An arginine ringed by the binder's acidic side chains marks this site on the target, a nitroreductase domain-containing protein from Planctomycetota. The binder is a 69-residue miniprotein. All structures, and all verdicts on whether binding gains, loses or holds, are computed rather than measured.

Target sequence: MNEVIEQMLAHRSIRRFTDDPVHDADIASAVEAGQMASTSENIQSYCMIRIRDEARLERLVELTGGQTKVARCGAFFVVCGDTRRHRLLIERGDRSYDARFEALLLSIVDASLFAQNAVLAFESMGYGACYIGGLRNDLPRVQELLGFPEGVFPFFGLCIGRPDQSPTTRPRLPMDSVLFEESWPEERGMLESLDAYDRTMVDYYRTRVGNPVGTGPAPQGWADRMIEKFTTPTRPAVAPYFRKQGASLD

Starting binder: MTLAEIIVRLGPIVREKLRRIGIYFSHDELEDLIEEVVEEYIKKYGPDIDLDELGRFLRQYLRRPGIYM

Here is the predicted structure of the unmutated complex.
Amino acid sequence: MNEVIEQMLAHRSIRRFTDDPVHDADIASAVEAGQMASTSENIQSYCMIRIRDEARLERLVELTGGQTKVARCGAFFVVCGDTRRHRLLIERGDRSYDARFEALLLSIVDASLFAQNAVLAFESMGYGACYIGGLRNDLPRVQELLGFPEGVFPFFGLCIGRPDQSPTTRPRLPMDSVLFEESWPEERGMLESLDAYDRTMVDYYRTRVGNPVGTGPAPQGWADRMIEKFTTPTRPAVAPYFRKQGASLD
Amino acid sequence: MTLAEIIVRLGPIVREKLRRIGIYFSHDELEDLIEEVVEEYIKKYGPDIDLDELGRFLRQYLRRPGIYM
Repeated sequence: MNEVIEQMLAHRSIRRFTDDPVHDADIASAVEAGQMASTSENIQSYCMIRIRDEARLERLVELTGGQTKVARCGAFFVVCGDTRRHRLLIERGDRSYDARFEALLLSIVDASLFAQNAVLAFESMGYGACYIGGLRNDLPRVQELLGFPEGVFPFFGLCIGRPDQSPTTRPRLPMDSVLFEESWPEERGMLESLDAYDRTMVDYYRTRVGNPVGTGPAPQGWADRMIEKFTTPTRPAVAPYFRKQGASLD
Repeated sequence: MTLAEIIVRLGPIVREKLRRIGIYFSHDELEDLIEEVVEEYIKKYGPDIDLDELGRFLRQYLRRPGIYM
């Protein structure tokens, strides 16, 4: 097993950080590494805004629903889909931007590949990382704070810093639930595989909340969390906001 | 009372209250929030946790400057 694979297999989100700084040279290296992520047709439909100002960070703690790690990490970033640069080129050429969903989809994919490649680079330097989905709780207020224009779509925050915790790795679905041969598989055994994974996750969830393995109450199980997530509305204001920001969603 | 018992008892209530005001948490985020609140509660009032007092403390914690507008 090579060093890259070993690092990737050891990943766990870090949500508590020391006071040690994230050095600007390391940020530059991670951004350069992030930019080497694949990007369809060299579109590069992403950007990243670093927030240093303490008042802005405290405001972002509020806007993410009280996630204090946003202000306590060594470096905090807002990762965006960026179609603004393409819009500027097109407008300069007296053409109209095609804002249909494909453009937004490309920016989501590009920004995610960029961010994850940057995270791998940060982790190789001994930093920990945590993605912050709560950034999407109140996107209009985030926009007021950060001043981004039409065509910039904030997707998530990213906390980087020196770890001040040592969590266990989170189990993943078995390989035969994610890698299929030739075509969509027969579904007959799928629920059984998901039930087995759900049982594996019971011990993980217990230990995450401080219980010894195999004892004490567990929080809600993985399968029930997925059912709840996808049967109740979550962040219904995001799609209307992205329409206002210039995505037609058609 | 353990953190897990607190999460099982308070988690659904907190999540629903936050959803009503447009604040959406994953289970991980909610567990992290509750853990932080419990740590602050213990610092202030000691390790003997009363769920009703913790619930009131949590509501104050969520209303403090920097958490809500």

That arginine is the target's Arg208, which forms salt bridges with Asp28, Glu31 and Asp32 on the binder's second helix. The first helix rests on target Val209, and the connecting loop lies along target Gly65, Asn137 and Arg235. Each trial makes replacements in the reference, meaning the best design so far.

Trial 1 makes F25V in the connecting loop, where Phe25 rests against target Gly65. Predicted affinity rises, and Val25 enters the reference. The valine only grazes target Thr64 and Gly65, while binder Glu29 now hydrogen-bonds to target Gln67 through backbone. A smaller side chain may let the loop settle more easily here.

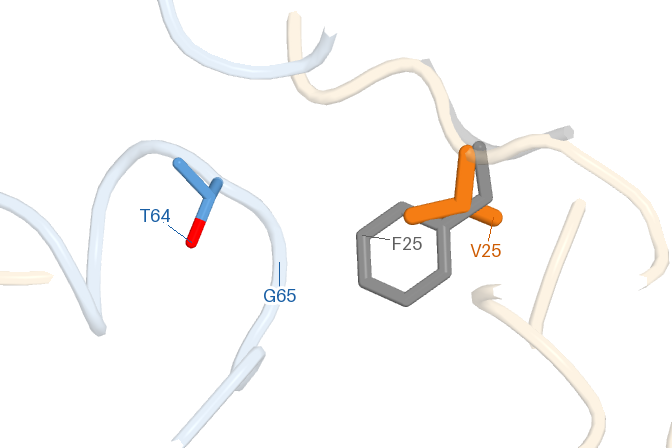
F25V beside target Thr64 and Gly65, with the old side chain gray, the new one orange and target residues blue. In every panel, a dashed line is a polar contact in that particular model; the text follows the consensus of the predictions, so the two can differ.

Trial 2, L30I, alters a second-helix leucine with no lasting target contact. The replacement is expected to help and is kept. Ile30 also stays off the target, but binder Asp28 regains a salt bridge to target Arg15, lost in the previous trial, and binder Val8 meets target Pro219. The benefit is probably indirect, through how the helices sit.

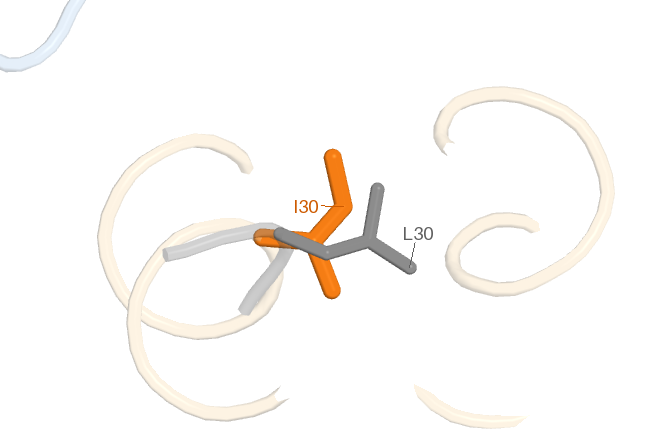
L30I, with no target residue near enough to draw.

Trial 3 puts E31R in the second helix, where Glu31 pairs with target Arg208 and Arg225 and touches Val209. The modelled interface deteriorates sharply. Arg31 brings positive charge close to target Arg15 and Arg208, and binder Asp32 loses its own bridge to Arg208. Trading attraction for repulsion is the likely cause.

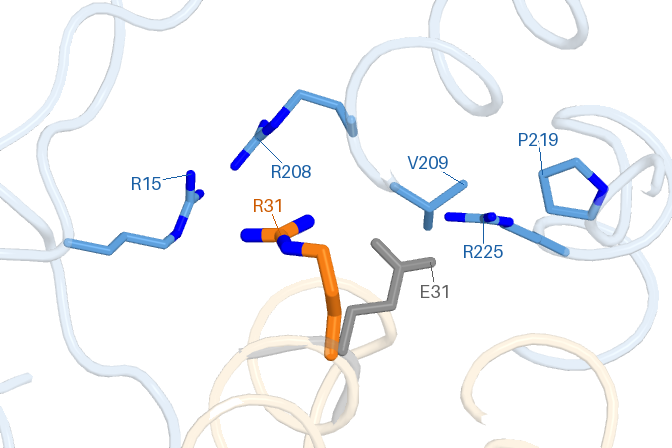
E31R among target Arg15, Arg208, Val209 and Arg225.

Trial 4 tests M69Y at the binder's last residue, which holds no stable target contact in the reference. Predicted affinity is essentially unchanged, so Met69 stays. Tyrosine finds no steady partner either, suggesting that the chain end contributes little.

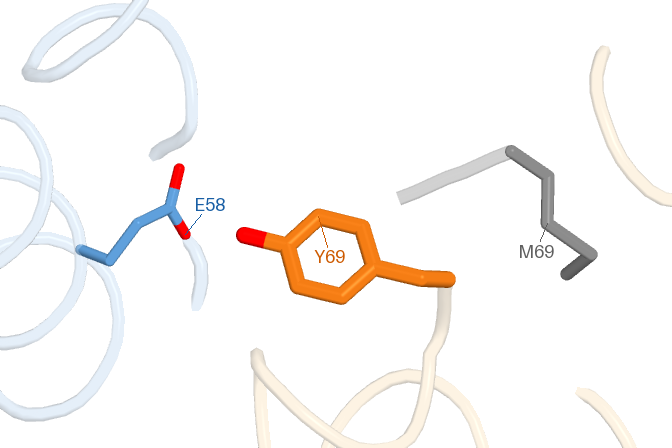
M69Y near target Glu58, with the old binder laid onto the new pose.

Trial 5 is D28W. In the second helix, Asp28 forms salt bridges with target Arg15, Arg170 and Arg208. The variant is predicted to bind far more weakly and is dropped. Tryptophan lies against the same arginines and reaches target Tyr204 and Tyr205, but the bridges are gone. Broader contact apparently cannot substitute for a carboxylate in so positive a pocket.

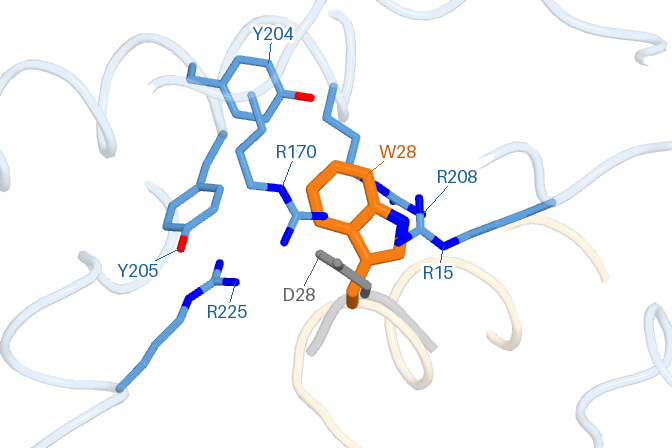
D28W among target Arg15, Arg170, Tyr204, Tyr205 and Arg208.

Trial 6 brings P65L to the third helix, where Pro65 just brushes target Glu62. The predicted effect is positive, and this becomes the reference. Leu65 settles against target Val61, Gly66 and Thr68, and binder Ile67 gains contact with target Glu62 and Gly65. Leucine's longer nonpolar reach plausibly covers this patch better, and removing proline may also relax the backbone.

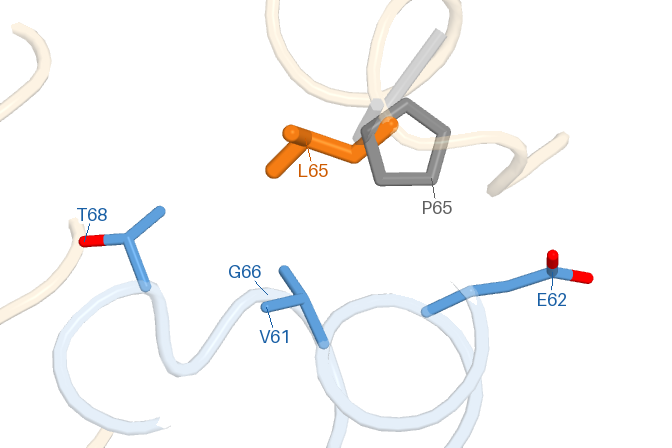
P65L with target Val61, Glu62, Gly66 and Thr68.

Trial 7 combines E31R+D32S in the second helix. Glu31 bridges to target Arg208 and Arg225, and Asp32 to target Arg15, Lys69 and Arg208. Predicted affinity falls, and neither replacement is kept. Arg31 again faces like charges, while Ser32 scarcely reaches target Arg15 and Gln67. Lost charge pairing probably explains the decline, though the serine's own effect is not isolated.

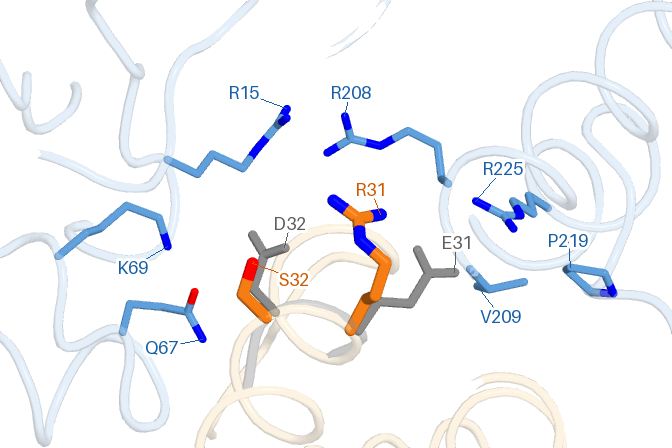
E31R+D32S near target Arg15, Gln67, Lys69, Arg208 and Arg225.

Trial 8 makes A4G+V8S in the first helix, where Ala4 touches target Val209 and Val8 lies on target Pro217 and Pro219. The predicted effect is neutral, leaving the reference as it is. Gly4 keeps only glancing contacts, and Ser8 has none that persist. These small nonpolar contacts seem to bear little load.

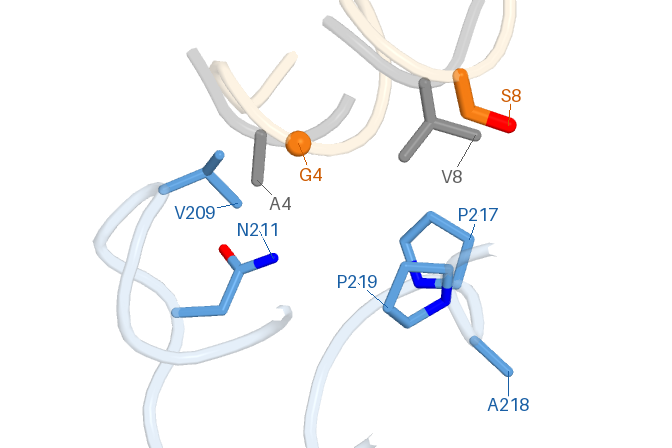
A4G+V8S beside target Val209, Asn211, Pro217 and Pro219.

Trial 9, Y61F, removes the hydroxyl from a third-helix tyrosine that skims target Thr68 and Arg72. Predicted affinity holds about level, and Tyr61 remains. Phe61 has no steady contact, while binder Glu36 gains packing against Thr68 and a salt bridge to Arg72. The hydroxyl appears dispensable.

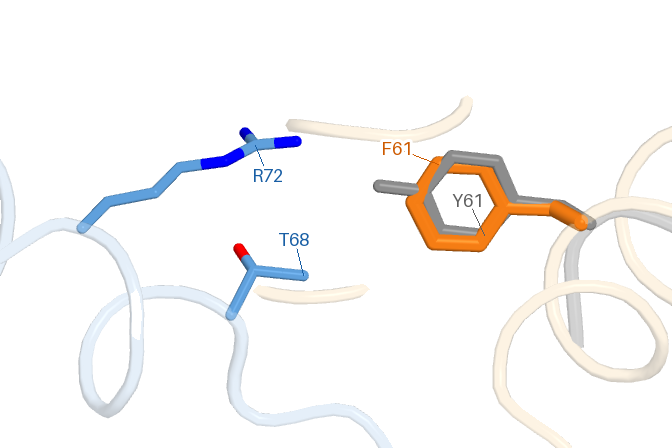
Y61F near target Thr68 and Arg72.

Trial 10 pairs R19K+I23Y. Arg19, in the first helix, has no regular target partner, and Ile23, in the loop, lightly touches target Glu62 through Gly65 and Asn137. The modelled interface improves, and both are carried forward. Lys19 hydrogen-bonds to target Thr232, while Tyr23 hydrogen-bonds to target Glu62 and lies against Glu62, Leu63 and Gly65. Either replacement, or both, could account for the gain.

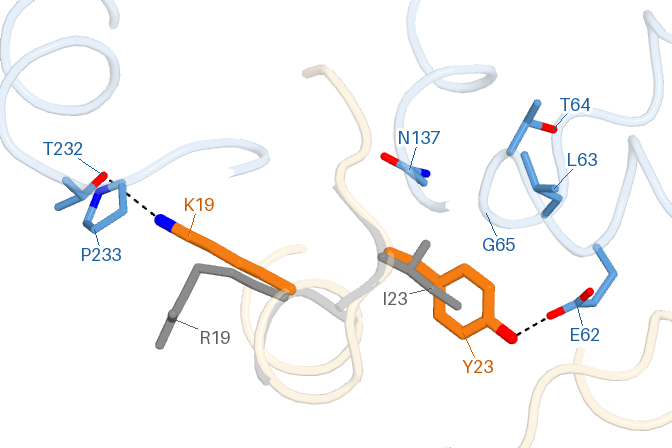
R19K+I23Y with target Glu62, Leu63, Gly65 and Thr232.

Trial 11 applies E29I+E39K to the second helix, where Glu29 leans on target Gln67 and Glu39 forms a salt bridge with target Arg16. The pair is expected to hurt and is set aside. Ile29 still touches Gln67, but Lys39 places a positive charge beside Arg16, and binder Asp32 loses its bridge to target Arg15. Charge reversal is a plausible cause, although the two replacements are not tested apart.

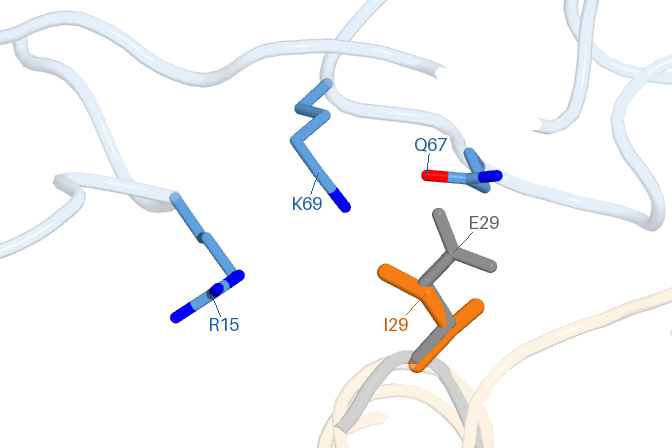
E29I near target Arg15, Gln67 and Lys69.

Trial 12 tries L33Y at a second-helix leucine in marginal contact with target Gly65 and Gly66. The predicted effect is negative, so Leu33 stays. Tyr33 merely grazes Gly66, and binder Glu36 actually gains contacts with target Thr68 and Arg72. The contacts do not explain this result.

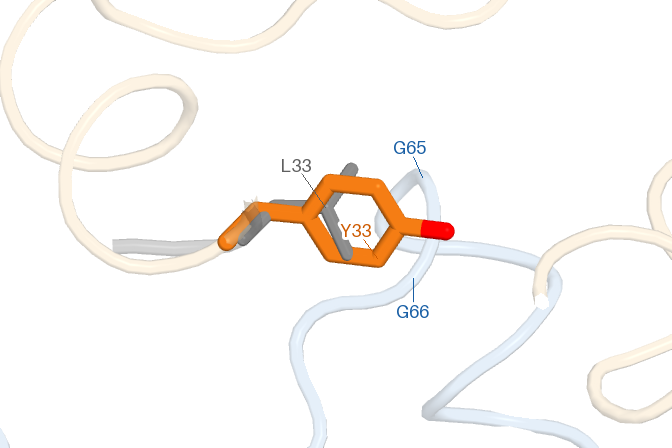
L33Y beside target Gly65 and Gly66.

Trial 13 makes Y23W in the loop, where Tyr23 hydrogen-bonds to target Glu62 and also covers Leu63 and Gly65. Predicted affinity falls steeply, and the tyrosine is retained. Trp23 keeps Leu63 and Gly65 and reaches target Asn137 and Asp138, but lets go of Glu62. Binder Glu16 also comes close to the like-charged target Glu228. The position seems to favor tyrosine's shape and hydroxyl over greater aromatic bulk.

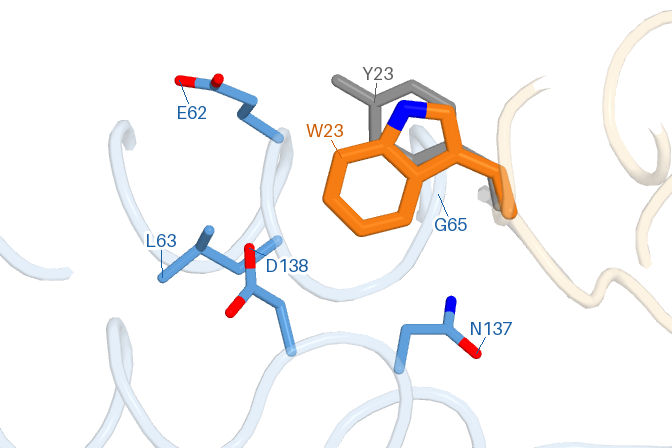
Y23W among target Glu62, Leu63, Gly65, Asn137 and Asp138.

Trial 14 is H27S, early in the second helix, where His27 hydrogen-bonds to target Gln220 and lies against Arg225. This variant is predicted to bind more weakly and is not kept. Ser27 still touches Arg225 but loses the hydrogen bond, probably because it is too short to span the gap. Some packing by binder Val8 and Asp28 also disappears.

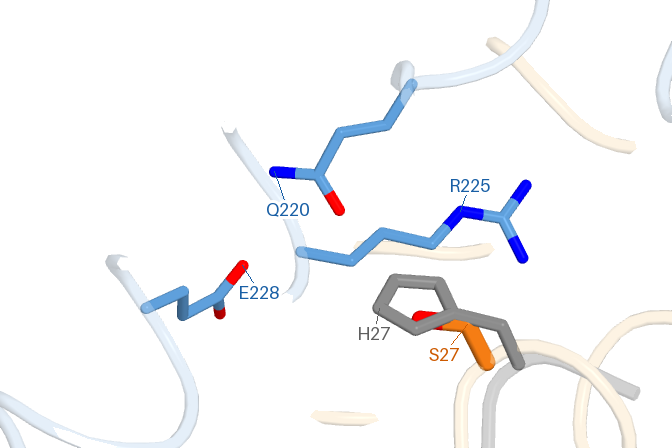
H27S with target Gln220, Arg225 and Glu228.

Trial 15 joins Y24N+E31K. Loop residue Tyr24 makes backbone hydrogen bonds to target Asn137 and Arg235 and nestles against them and Thr234, while Glu31 pairs with target Arg208 and Arg225. The predicted effect is strongly negative, and the reference stands. The variant cannot be placed reliably on the target, so its contacts are unknown. Disturbing two anchoring points at once may be responsible.

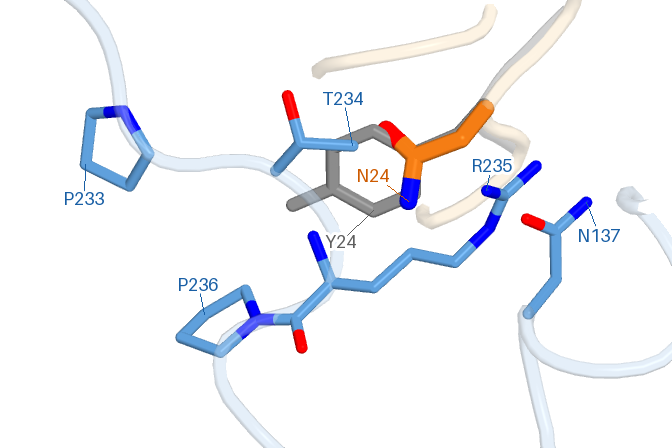
Y24N near target Asn137, Thr234 and Arg235, with the variant laid onto the earlier design's pose.

Trial 16 takes E31K alone, replacing the same partner of target Arg208 and Arg225. The modelled interface deteriorates, and Glu31 stays. Lys31 sits near the positive Arg208, which again loses its bridge to binder Asp32. As with arginine at this position, repulsion is the likely reason. The loss is milder than with Y24N+E31K, which suggests that replacing Tyr24 adds damage of its own.

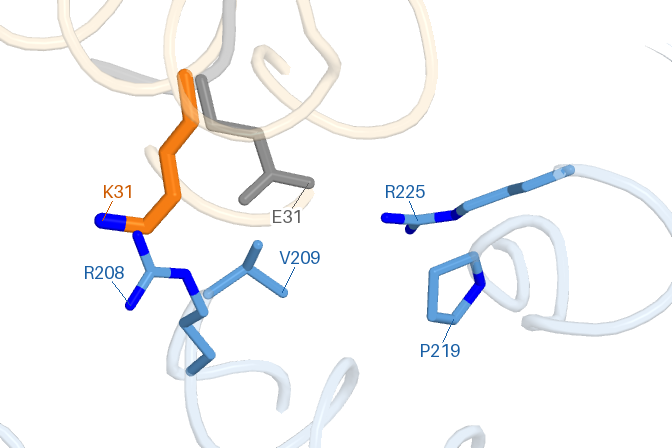
E31K among target Arg208, Val209, Pro219 and Arg225.

Trial 17, E5D, shortens a first-helix glutamate that rests on target Pro217. Predicted affinity barely moves, and the reference keeps Glu5. Asp5 only brushes the proline, while binder Asp32 picks up a salt bridge to target Lys69. Side-chain length seems to matter little here.

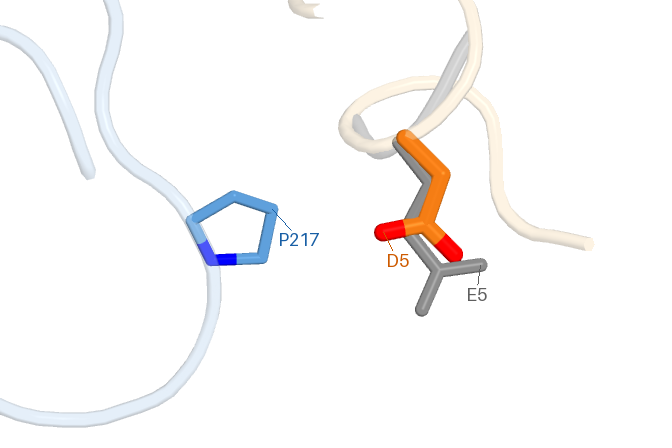
E5D beside target Pro217.

The best design is the reference set in trial 10, carrying R19K+I23Y+F25V+L30I+P65L. It is predicted to bind far more tightly than the starting binder, and its interface is modelled with confidence.

Final binder: MTLAEIIVRLGPIVREKLKRIGYYVSHDEIEDLIEEVVEEYIKKYGPDIDLDELGRFLRQYLRRLGIYM

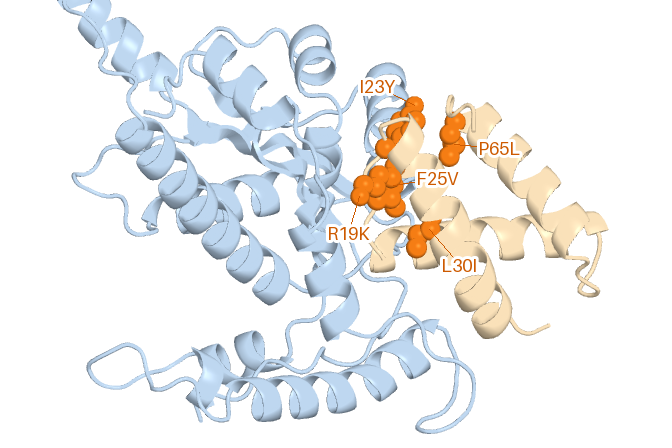
The final complex, with the target pale blue, the binder pale orange and side chains that differ from the start as orange spheres.

Above all, the predictions favor an acidic second helix facing the target's arginines. Binder Asp28 pairs with target Arg15, Arg170 and Arg208, and binder Glu31 with target Arg208 and Arg225. Binder Asp32, Glu35 and Glu39 extend this pairing to target Arg15 and Arg16, though their individual worth is not isolated. Binder position 27 favors a polar side chain able to reach target Gln220, as histidine does.

In the binder's loop, the predictions favor tyrosine at 23 against target Glu62, probably tyrosine at 24, and valine over phenylalanine at 25. They also prefer isoleucine at binder position 30 and leucine at 65, the latter beside target Val61, while Lys19 is supported only in company with Tyr23. The binder features to avoid are positive charge at 31 and possibly 39, tryptophan at 23 or 28, serine at 27 and tyrosine at 33. Its positions 4, 5, 8, 61 and 69 accept the replacements tried with little predicted change.